# Fitting a helical minibinder to a PqqD family protein

The target, a bacterial PqqD family protein, poses a problem of mixed chemistry. Its strands and neighboring helices present aromatic and aliphatic side chains interspersed with charges and backbone hydrogen-bonding groups. A binder must cover the greasy parts without leaving polar atoms buried and unpaired.

Target sequence: MSRKSGIKKEDQGMKQITLDTIVRKNDDIFTGAIDNETVAMSIQSGKYYQLNKTGSRILALLDHPRSIRELCEAIQGNYKMDYDVCQNDILEFMQEMANKNLILTV

Starting minibinder, 83 residues: SAFSVMDSRVLKEMLRLLAEKYREVFRQYGEPAPDDDDAFAREIDSELKAYERGEVSDERVRAFLAENLEALRDYIFYLLEAQ

Modelled complex:
Amino acid sequence: MSRKSGIKKEDQGMKQITLDTIVRKNDDIFTGAIDNETVAMSIQSGKYYQLNKTGSRILALLDHPRSIRELCEAIQGNYKMDYDVCQNDILEFMQEMANKNLILTV
Amino acid sequence: SAFSVMDSRVLKEMLRLLAEKYREVFRQYGEPAPDDDDAFAREIDSELKAYERGEVSDERVRAFLAENLEALRDYIFYLLEAQ
């Protein structure tokens, strides 16, 4: 929370995201829509990102906490993709979002 | 990857959103007069106009966004201390 330069040495760092991991939106970000994409800005980190269509839909689905499995099911229902490929892509993406502090694990 | 390469259209929208956020913070934590506007938000608007006119580079805008996004936390703290 309050520590800045003195990051706690026992860092609670991002854990490996799995299908059973529950995630939520980081309340410290703000977003805007551009067509079917999203710009996301983090006050906490001073960083910003553009999310493509898939990332934007995932972010919209996080109006409340969800498991990665739930996200995969929601996304797969709208795309005609192989189930295993979809899960791996979403896992990788969610890990990137967690690393960027756009989402938090619950 | 679900992340896109940032282009000028996105940079313009980010400047607009950042100015909007500064105004929201000012209204929420400041004590604005009826026709008062946040000076930092106006400065961001000026950067957007300069960018739209081709007067500043993409790299300058990216740095400007980062600097003013980092400054936002300090701005909130400053306004809260003024309460």

The binder meets this surface with its N-terminal loop and helices 1 and 3. All structures and binding effects described here are computed predictions, not measurements. Every substitution is in the binder, and each mutant is built on and compared with the working design, the best so far.

## The N-terminal loop and the start of helix 1

The first mutant combines A2F and A66D. In the loop, Ala2 hydrogen-bonds through its backbone to target Asn52 and rests against target Phe93. On helix 3, Ala66 only grazes target Gly46 and Tyr48. Engineered into the starting design, the pair is predicted to tighten binding, and both substitutions are carried forward.

Phe2 keeps the backbone-to-backbone bond and spreads over the target's helices at Thr54, Gly55, Ile58, Asp89 and Phe93. Asp66 hydrogen-bonds to Tyr48, although binder Arg62 and Leu69 lose some packing. The ring plausibly covers surface that a methyl group cannot reach, but either substitution could supply the gain.

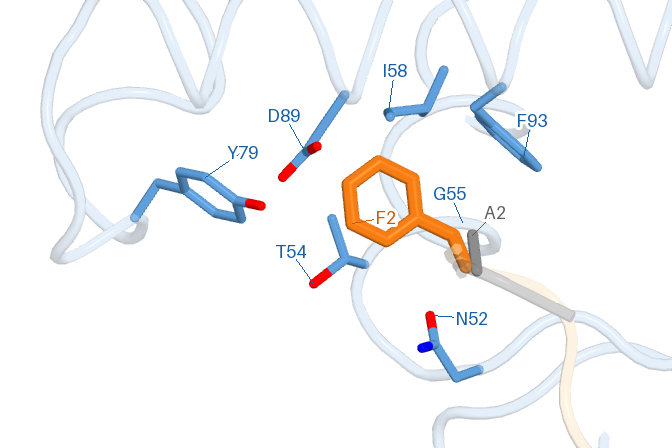
A2F, with the old side chain gray, the new one orange and target residues blue, including Asn52, Ile58 and Phe93. Each close-up shows one of several predicted models, with close polar atoms joined by dashes; only those that persist from model to model count as bonds in the text.

Next come F2Y and V5S, which alter that newly placed ring and a loop valine that merely brushes target Gln50. The modelled interaction with the target is essentially unaffected, so the working design stays. Tyr2 covers much the same patch, gaining packing on Asn52 and losing it on Asp89, while Ser5 remains peripheral. The added hydroxyls appear to find no useful partner.

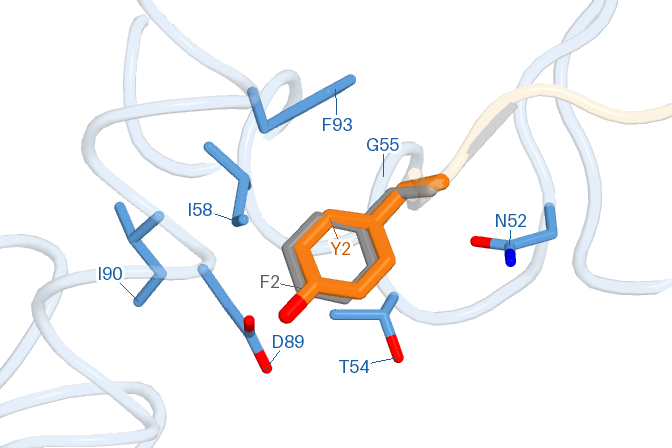
F2Y beside target Asn52, Thr54, Gly55, Ile58 and Phe93.

S8P replaces a helix 1 serine that has no lasting contact with the target. Set against the working design, this mutant is about equal in predicted binding and is not adopted. Pro8 also stays clear of the target. Proline is often tolerated in a helix's first turn, which may explain the indifference.

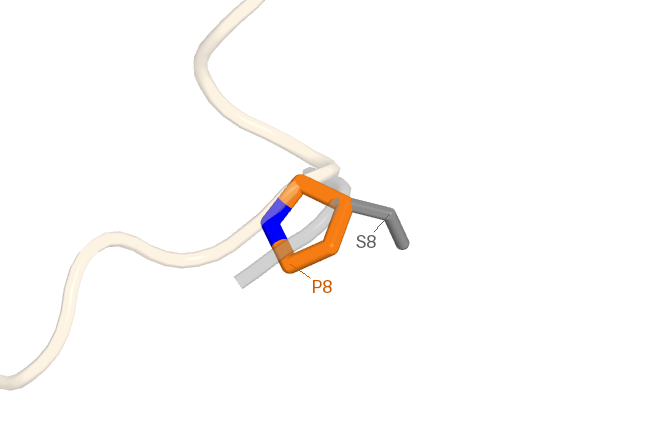
S8P, with no target residue near enough to draw.

V5T returns to the valine at the edge of target Gln50. The substitution is expected to preserve binding without improving it, and Val5 stays. Threonine has valine's branched shape with a hydroxyl in place of one methyl, and it touches Gln50 just as lightly. So little contact probably leaves polarity unimportant here.

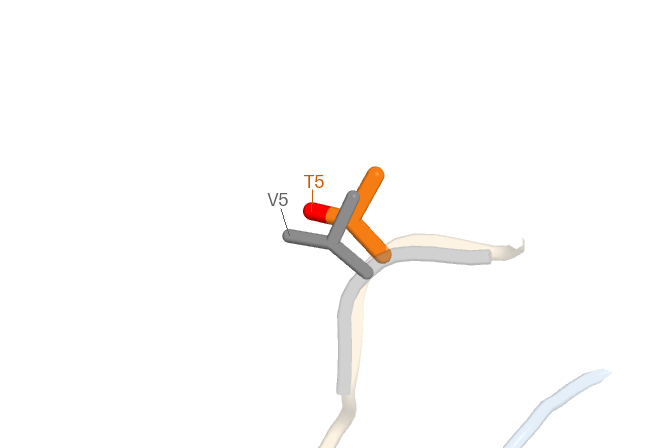
V5T, with no target residue close enough to appear.

## Target Tyr48 and the patch around Phe93

R62H changes a helix 3 arginine that, in the working design, hydrogen-bonds to target Tyr48 only through its backbone. The predicted interaction benefits, and this mutant becomes the working design. His62 both hydrogen-bonds to Tyr48 and packs against it, and binder Leu72 picks up target Phe30. A compact, polar ring seems to suit the tyrosine better than a long, flexible chain does.

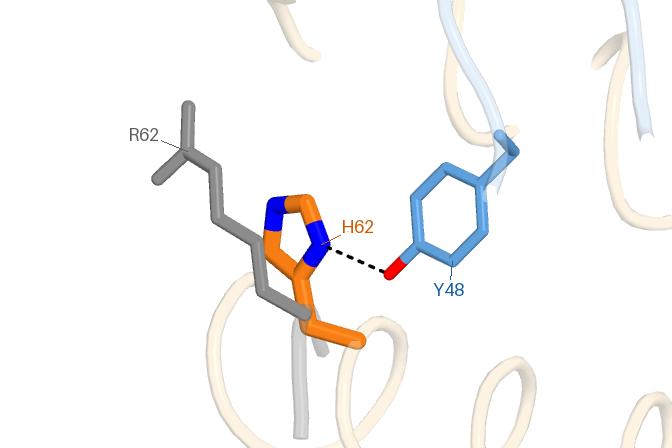
R62H next to target Tyr48.

F3L shrinks a loop residue that lies against target Tyr49, Leu51, Phe93, Glu96, Met97, Lys100 and Leu102. Compared with the working design, the mutant shows much the same computed binding, and Phe3 is retained. Leu3 keeps only the contact with Lys100. The contacts do not explain why losing so much packing costs so little.

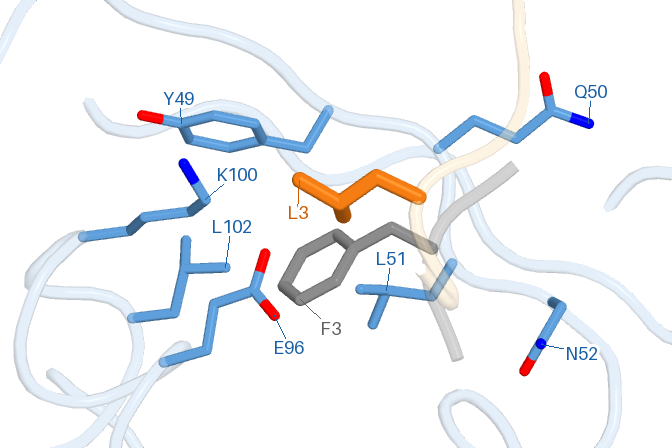
F3L among target residues including Tyr49, Leu51, Lys100 and Leu102.

F3M changes the same phenylalanine, this time together with I76P, which replaces a helix 3 isoleucine resting on target Ile43. The pair is predicted to loosen binding greatly and is discarded. Met3 still reaches Leu51, Phe93, Glu96 and Lys100, but Pro76 leaves the target, and binder Leu69 and Leu72 lose target Lys47 and Phe30, respectively. Because leucine is tolerated at position 3, a helix distorted by proline is the likelier cause, though neither substitution is tested alone.

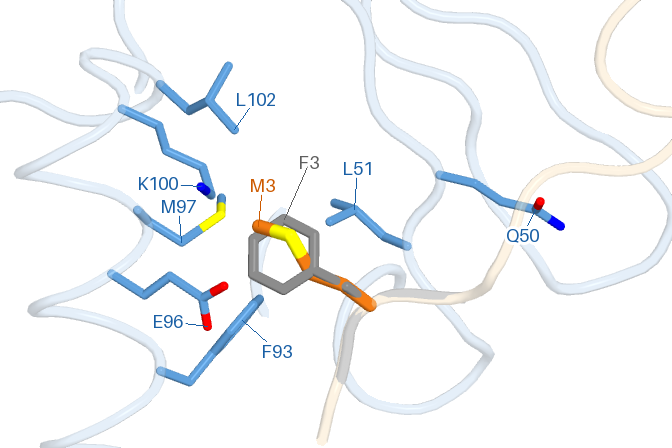
F3M beside target Leu51, Phe93, Glu96 and Lys100.

## Helices 1 and 3 across the target's strands

K21R exchanges one positive side chain for another on helix 1, where Lys21 lies against target Phe30. The modelled interaction suffers, so lysine stays. Arg21 still packs on Phe30, while the distant binder Phe3 loses target Leu102. The broader guanidinium group may shift the fit, but the local contacts offer no clear reason.

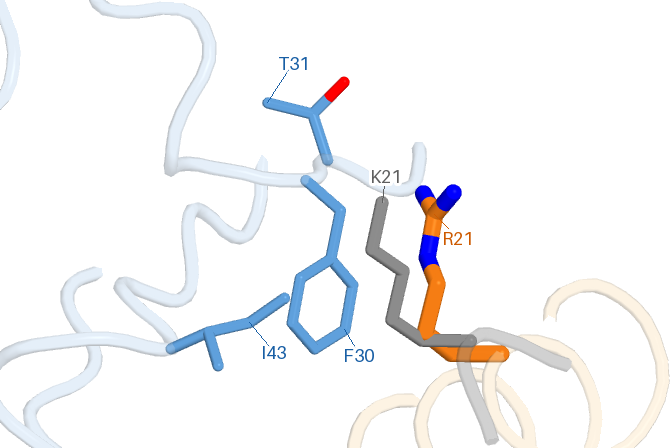
K21R near target Phe30, Thr31 and Ile43.

L65A and R73K both fall on helix 3, where Leu65 packs on target Tyr48 and Arg73 on target Ile43 and Gln44. In predicted binding, this mutant is hard to distinguish from the working design, which remains in place. Ala65 still touches Tyr48, and Lys73 keeps Ile43 while hydrogen-bonding to the backbone of Gln44. Elsewhere, binder Ser4 loses a hydrogen bond to target Glu37, and binder Met14 loses target Val39. Leucine's full bulk seems dispensable, unless the lysine compensates for its removal.

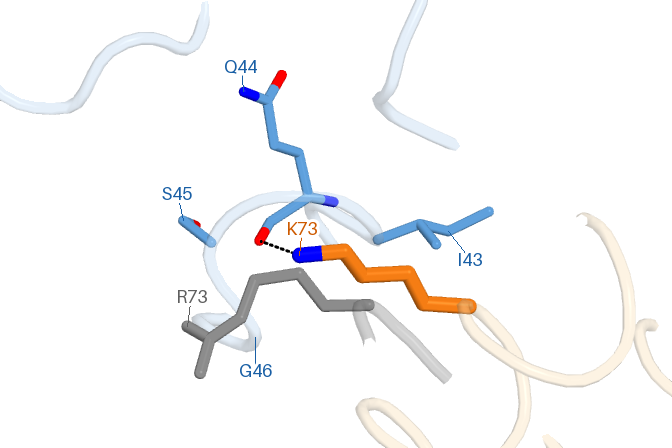
R73K beside target Ile43, Gln44, Ser45 and Gly46.

E13R and L65E together reverse the charge of a helix 1 glutamate lying on target Ile34 and put a charge in place of the leucine on target Tyr48. They are predicted to weaken binding severely, and the mutant is dropped. The model gives no reliable bound arrangement, so new contacts cannot be read. Burying a carboxylate against Tyr48 could be costly, but this mutant alone cannot separate the two substitutions.

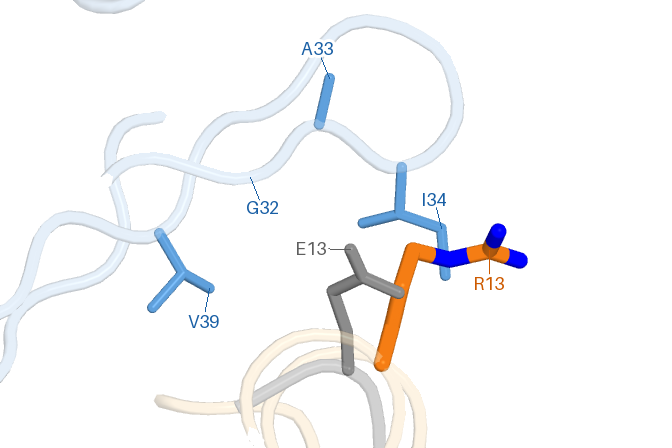
E13R with target Gly32, Ala33, Ile34 and Val39.

H62E is paired with L72F, altering the histidine bonded to target Tyr48 and a helix 3 leucine that touches target Phe30 and Ile43. The computed interaction suffers badly, and neither is kept. Glu62 hardly reaches Tyr48. Phe72 retains both of leucine's partners, but binder Leu69 loses Phe30. Loss of the histidine's contacts, crowding by the larger residue at 72, or both could be responsible.

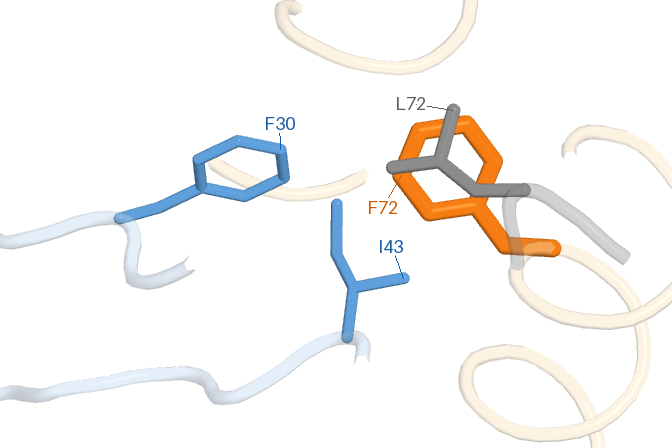
L72F against target Phe30 and Ile43.

R9W replaces a helix 1 arginine that packs on target Ile34 and, in the starting design, forms a salt bridge with target Asp35. Set against the working design, the mutant is inferior in predicted binding and is left behind. Trp9 also packs on Ile34. The binder's loop gains hydrogen bonds to target Asn52 and Gln50, while its Leu69 loses target Lys47. A neutral indole probably suits this spot less well because it cannot complement the nearby acid.

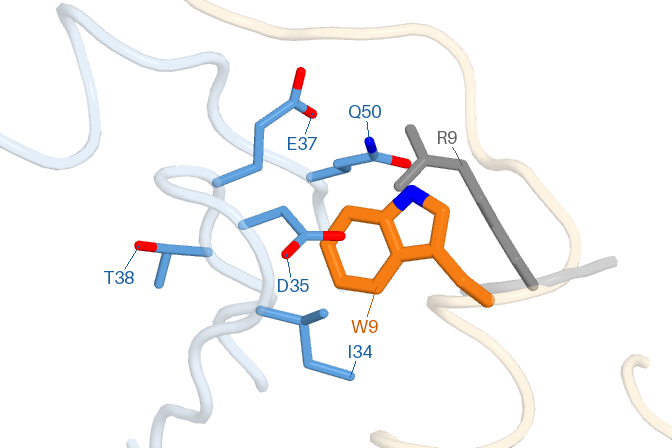
R9W near target Ile34, Asp35 and Glu37.

## Around target Ile34, Met41 and Tyr48

E13M and H62V put nonpolar side chains in place of the glutamate on target Ile34 and the histidine on target Tyr48. Together they are expected to loosen binding sharply, and the working design is unchanged. Met13 extends its packing to target Gly32 and Val39, but Val62 scarcely meets Tyr48. Binder Leu69 and Leu72 both lose target Phe30, and binder Phe3 loses target Leu102. Both mutants that replace His62 fare badly, which suggests that it matters, although each carries a second substitution.

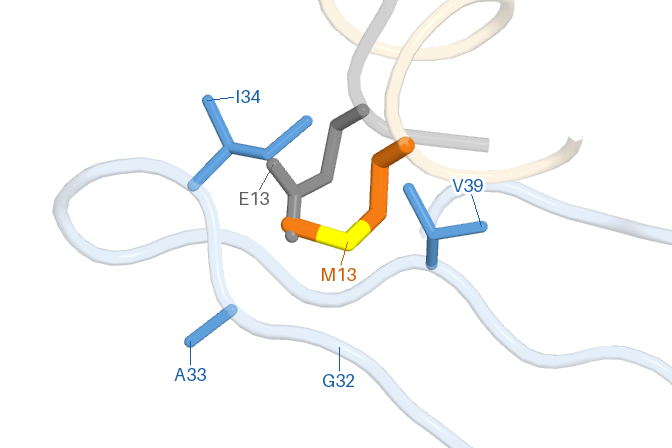
E13M alongside target Gly32, Ala33, Ile34 and Val39.

L69G removes a helix 3 side chain that packs on target Phe30, Met41, Gly46 and Lys47. The predicted interaction suffers heavily, so leucine stays. Gly69 makes only glancing contacts, binder His62 loses its hold on target Tyr48, and binder Leu17 loses Phe30. New contacts between binder Arg73 and target Ser45 do not make up for this. Glycine likely leaves a hole in the interface and also makes the helix less stable.

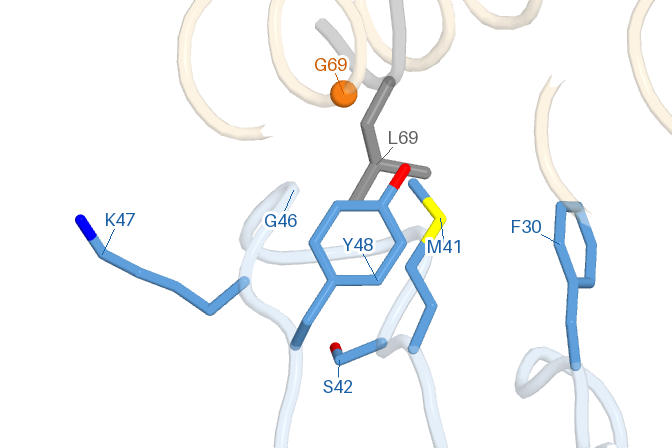
L69G amid target Phe30, Met41, Gly46, Lys47 and Tyr48.

L18M alters a helix 1 leucine that only skims target Phe30. Compared with the working design, its modelled binding is inferior, and it is not taken up. Met18 reaches target Met41, but binder His62 stops packing on target Tyr48. The new contact may come at the expense of a more useful one.

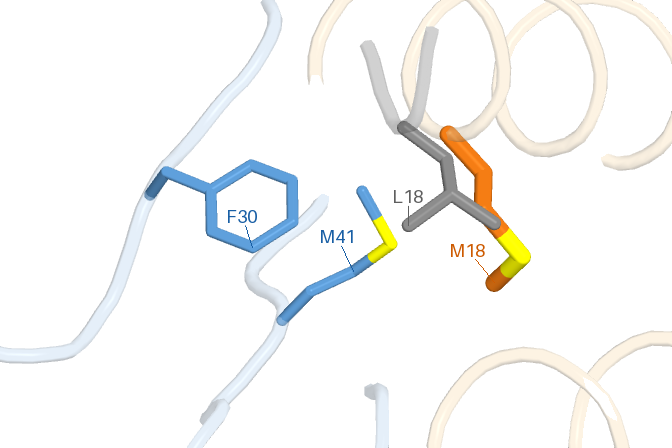
L18M near target Phe30 and Met41.

E13R is now tried alone, again replacing the glutamate that rests on target Ile34. Engineered into the working design, it is predicted to tighten binding greatly and is carried forward. Arg13 lies along target Gly32, Ile34 and Val39 and hydrogen-bonds to the backbone of target Ala33. Binder Ser4 loses its bond to target Glu37, and binder Arg73 loses its packing on target Ile43 and Gln44.

Arginine probably succeeds by combining a long aliphatic stem with a tip that donates hydrogen bonds, and its charge may suit the nearby target Asp35 and Glu37. This result also points to L65E as the damaging substitution in the earlier pairing.

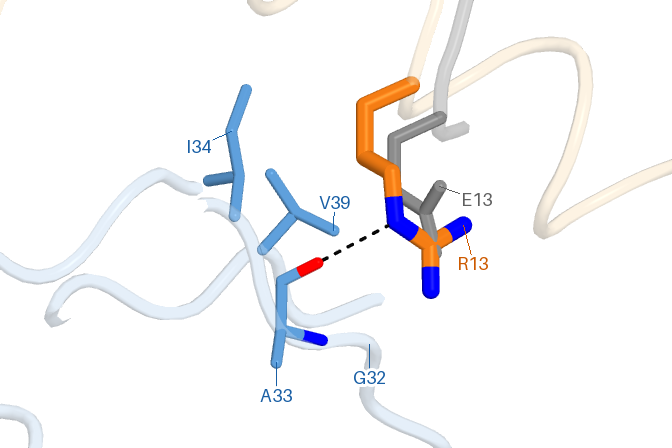
E13R as a single substitution, with target Gly32, Ala33, Ile34 and Val39.

## What the target asks of a binder

The best design overall carries A2F, E13R, R62H and A66D. Its predicted binding is far better than that of the starting design, and its interface is modelled with confidence.

Final sequence: SFFSVMDSRVLKRMLRLLAEKYREVFRQYGEPAPDDDDAFAREIDSELKAYERGEVSDERVHAFLDENLEALRDYIFYLLEAQ

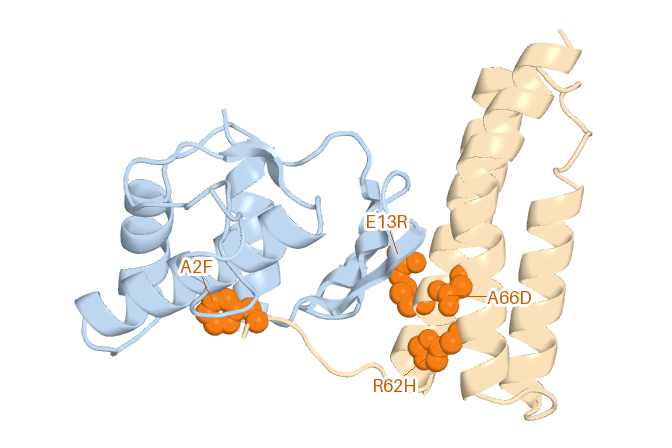
The final complex, with the target pale blue, the binder pale orange and side chains that differ from the start as orange spheres.

In the binder's N-terminal loop, the predictions favor an aromatic residue at position 2 and backbone hydrogen bonds from positions 2 and 4 to target Asn52 and Gln50. The ring's benefit is never separated from that of Asp66, which is not among the final model's interface contacts. Position 3 accepts phenylalanine or leucine, and positions 5 and 8 are indifferent to the substitutions tried.

On helix 1, they strongly favor arginine at 13, where it can both pack on the target's strands and bond to their backbone. Met14 and Leu17 cover target Val39 and Met41 but are never varied. Arg9, beside target Asp35, is preferred to tryptophan, Leu18 to methionine and Lys21 to arginine.

On helix 3, they favor histidine at 62 against target Tyr48, a hydrophobic side chain such as leucine at 69, and a nonpolar residue, even a small one, at 65. They argue against glycine at 69 and glutamate at 65. Less certainly, because these appear only in pairs, they also discourage replacing His62, enlarging Leu72 or putting proline at 76.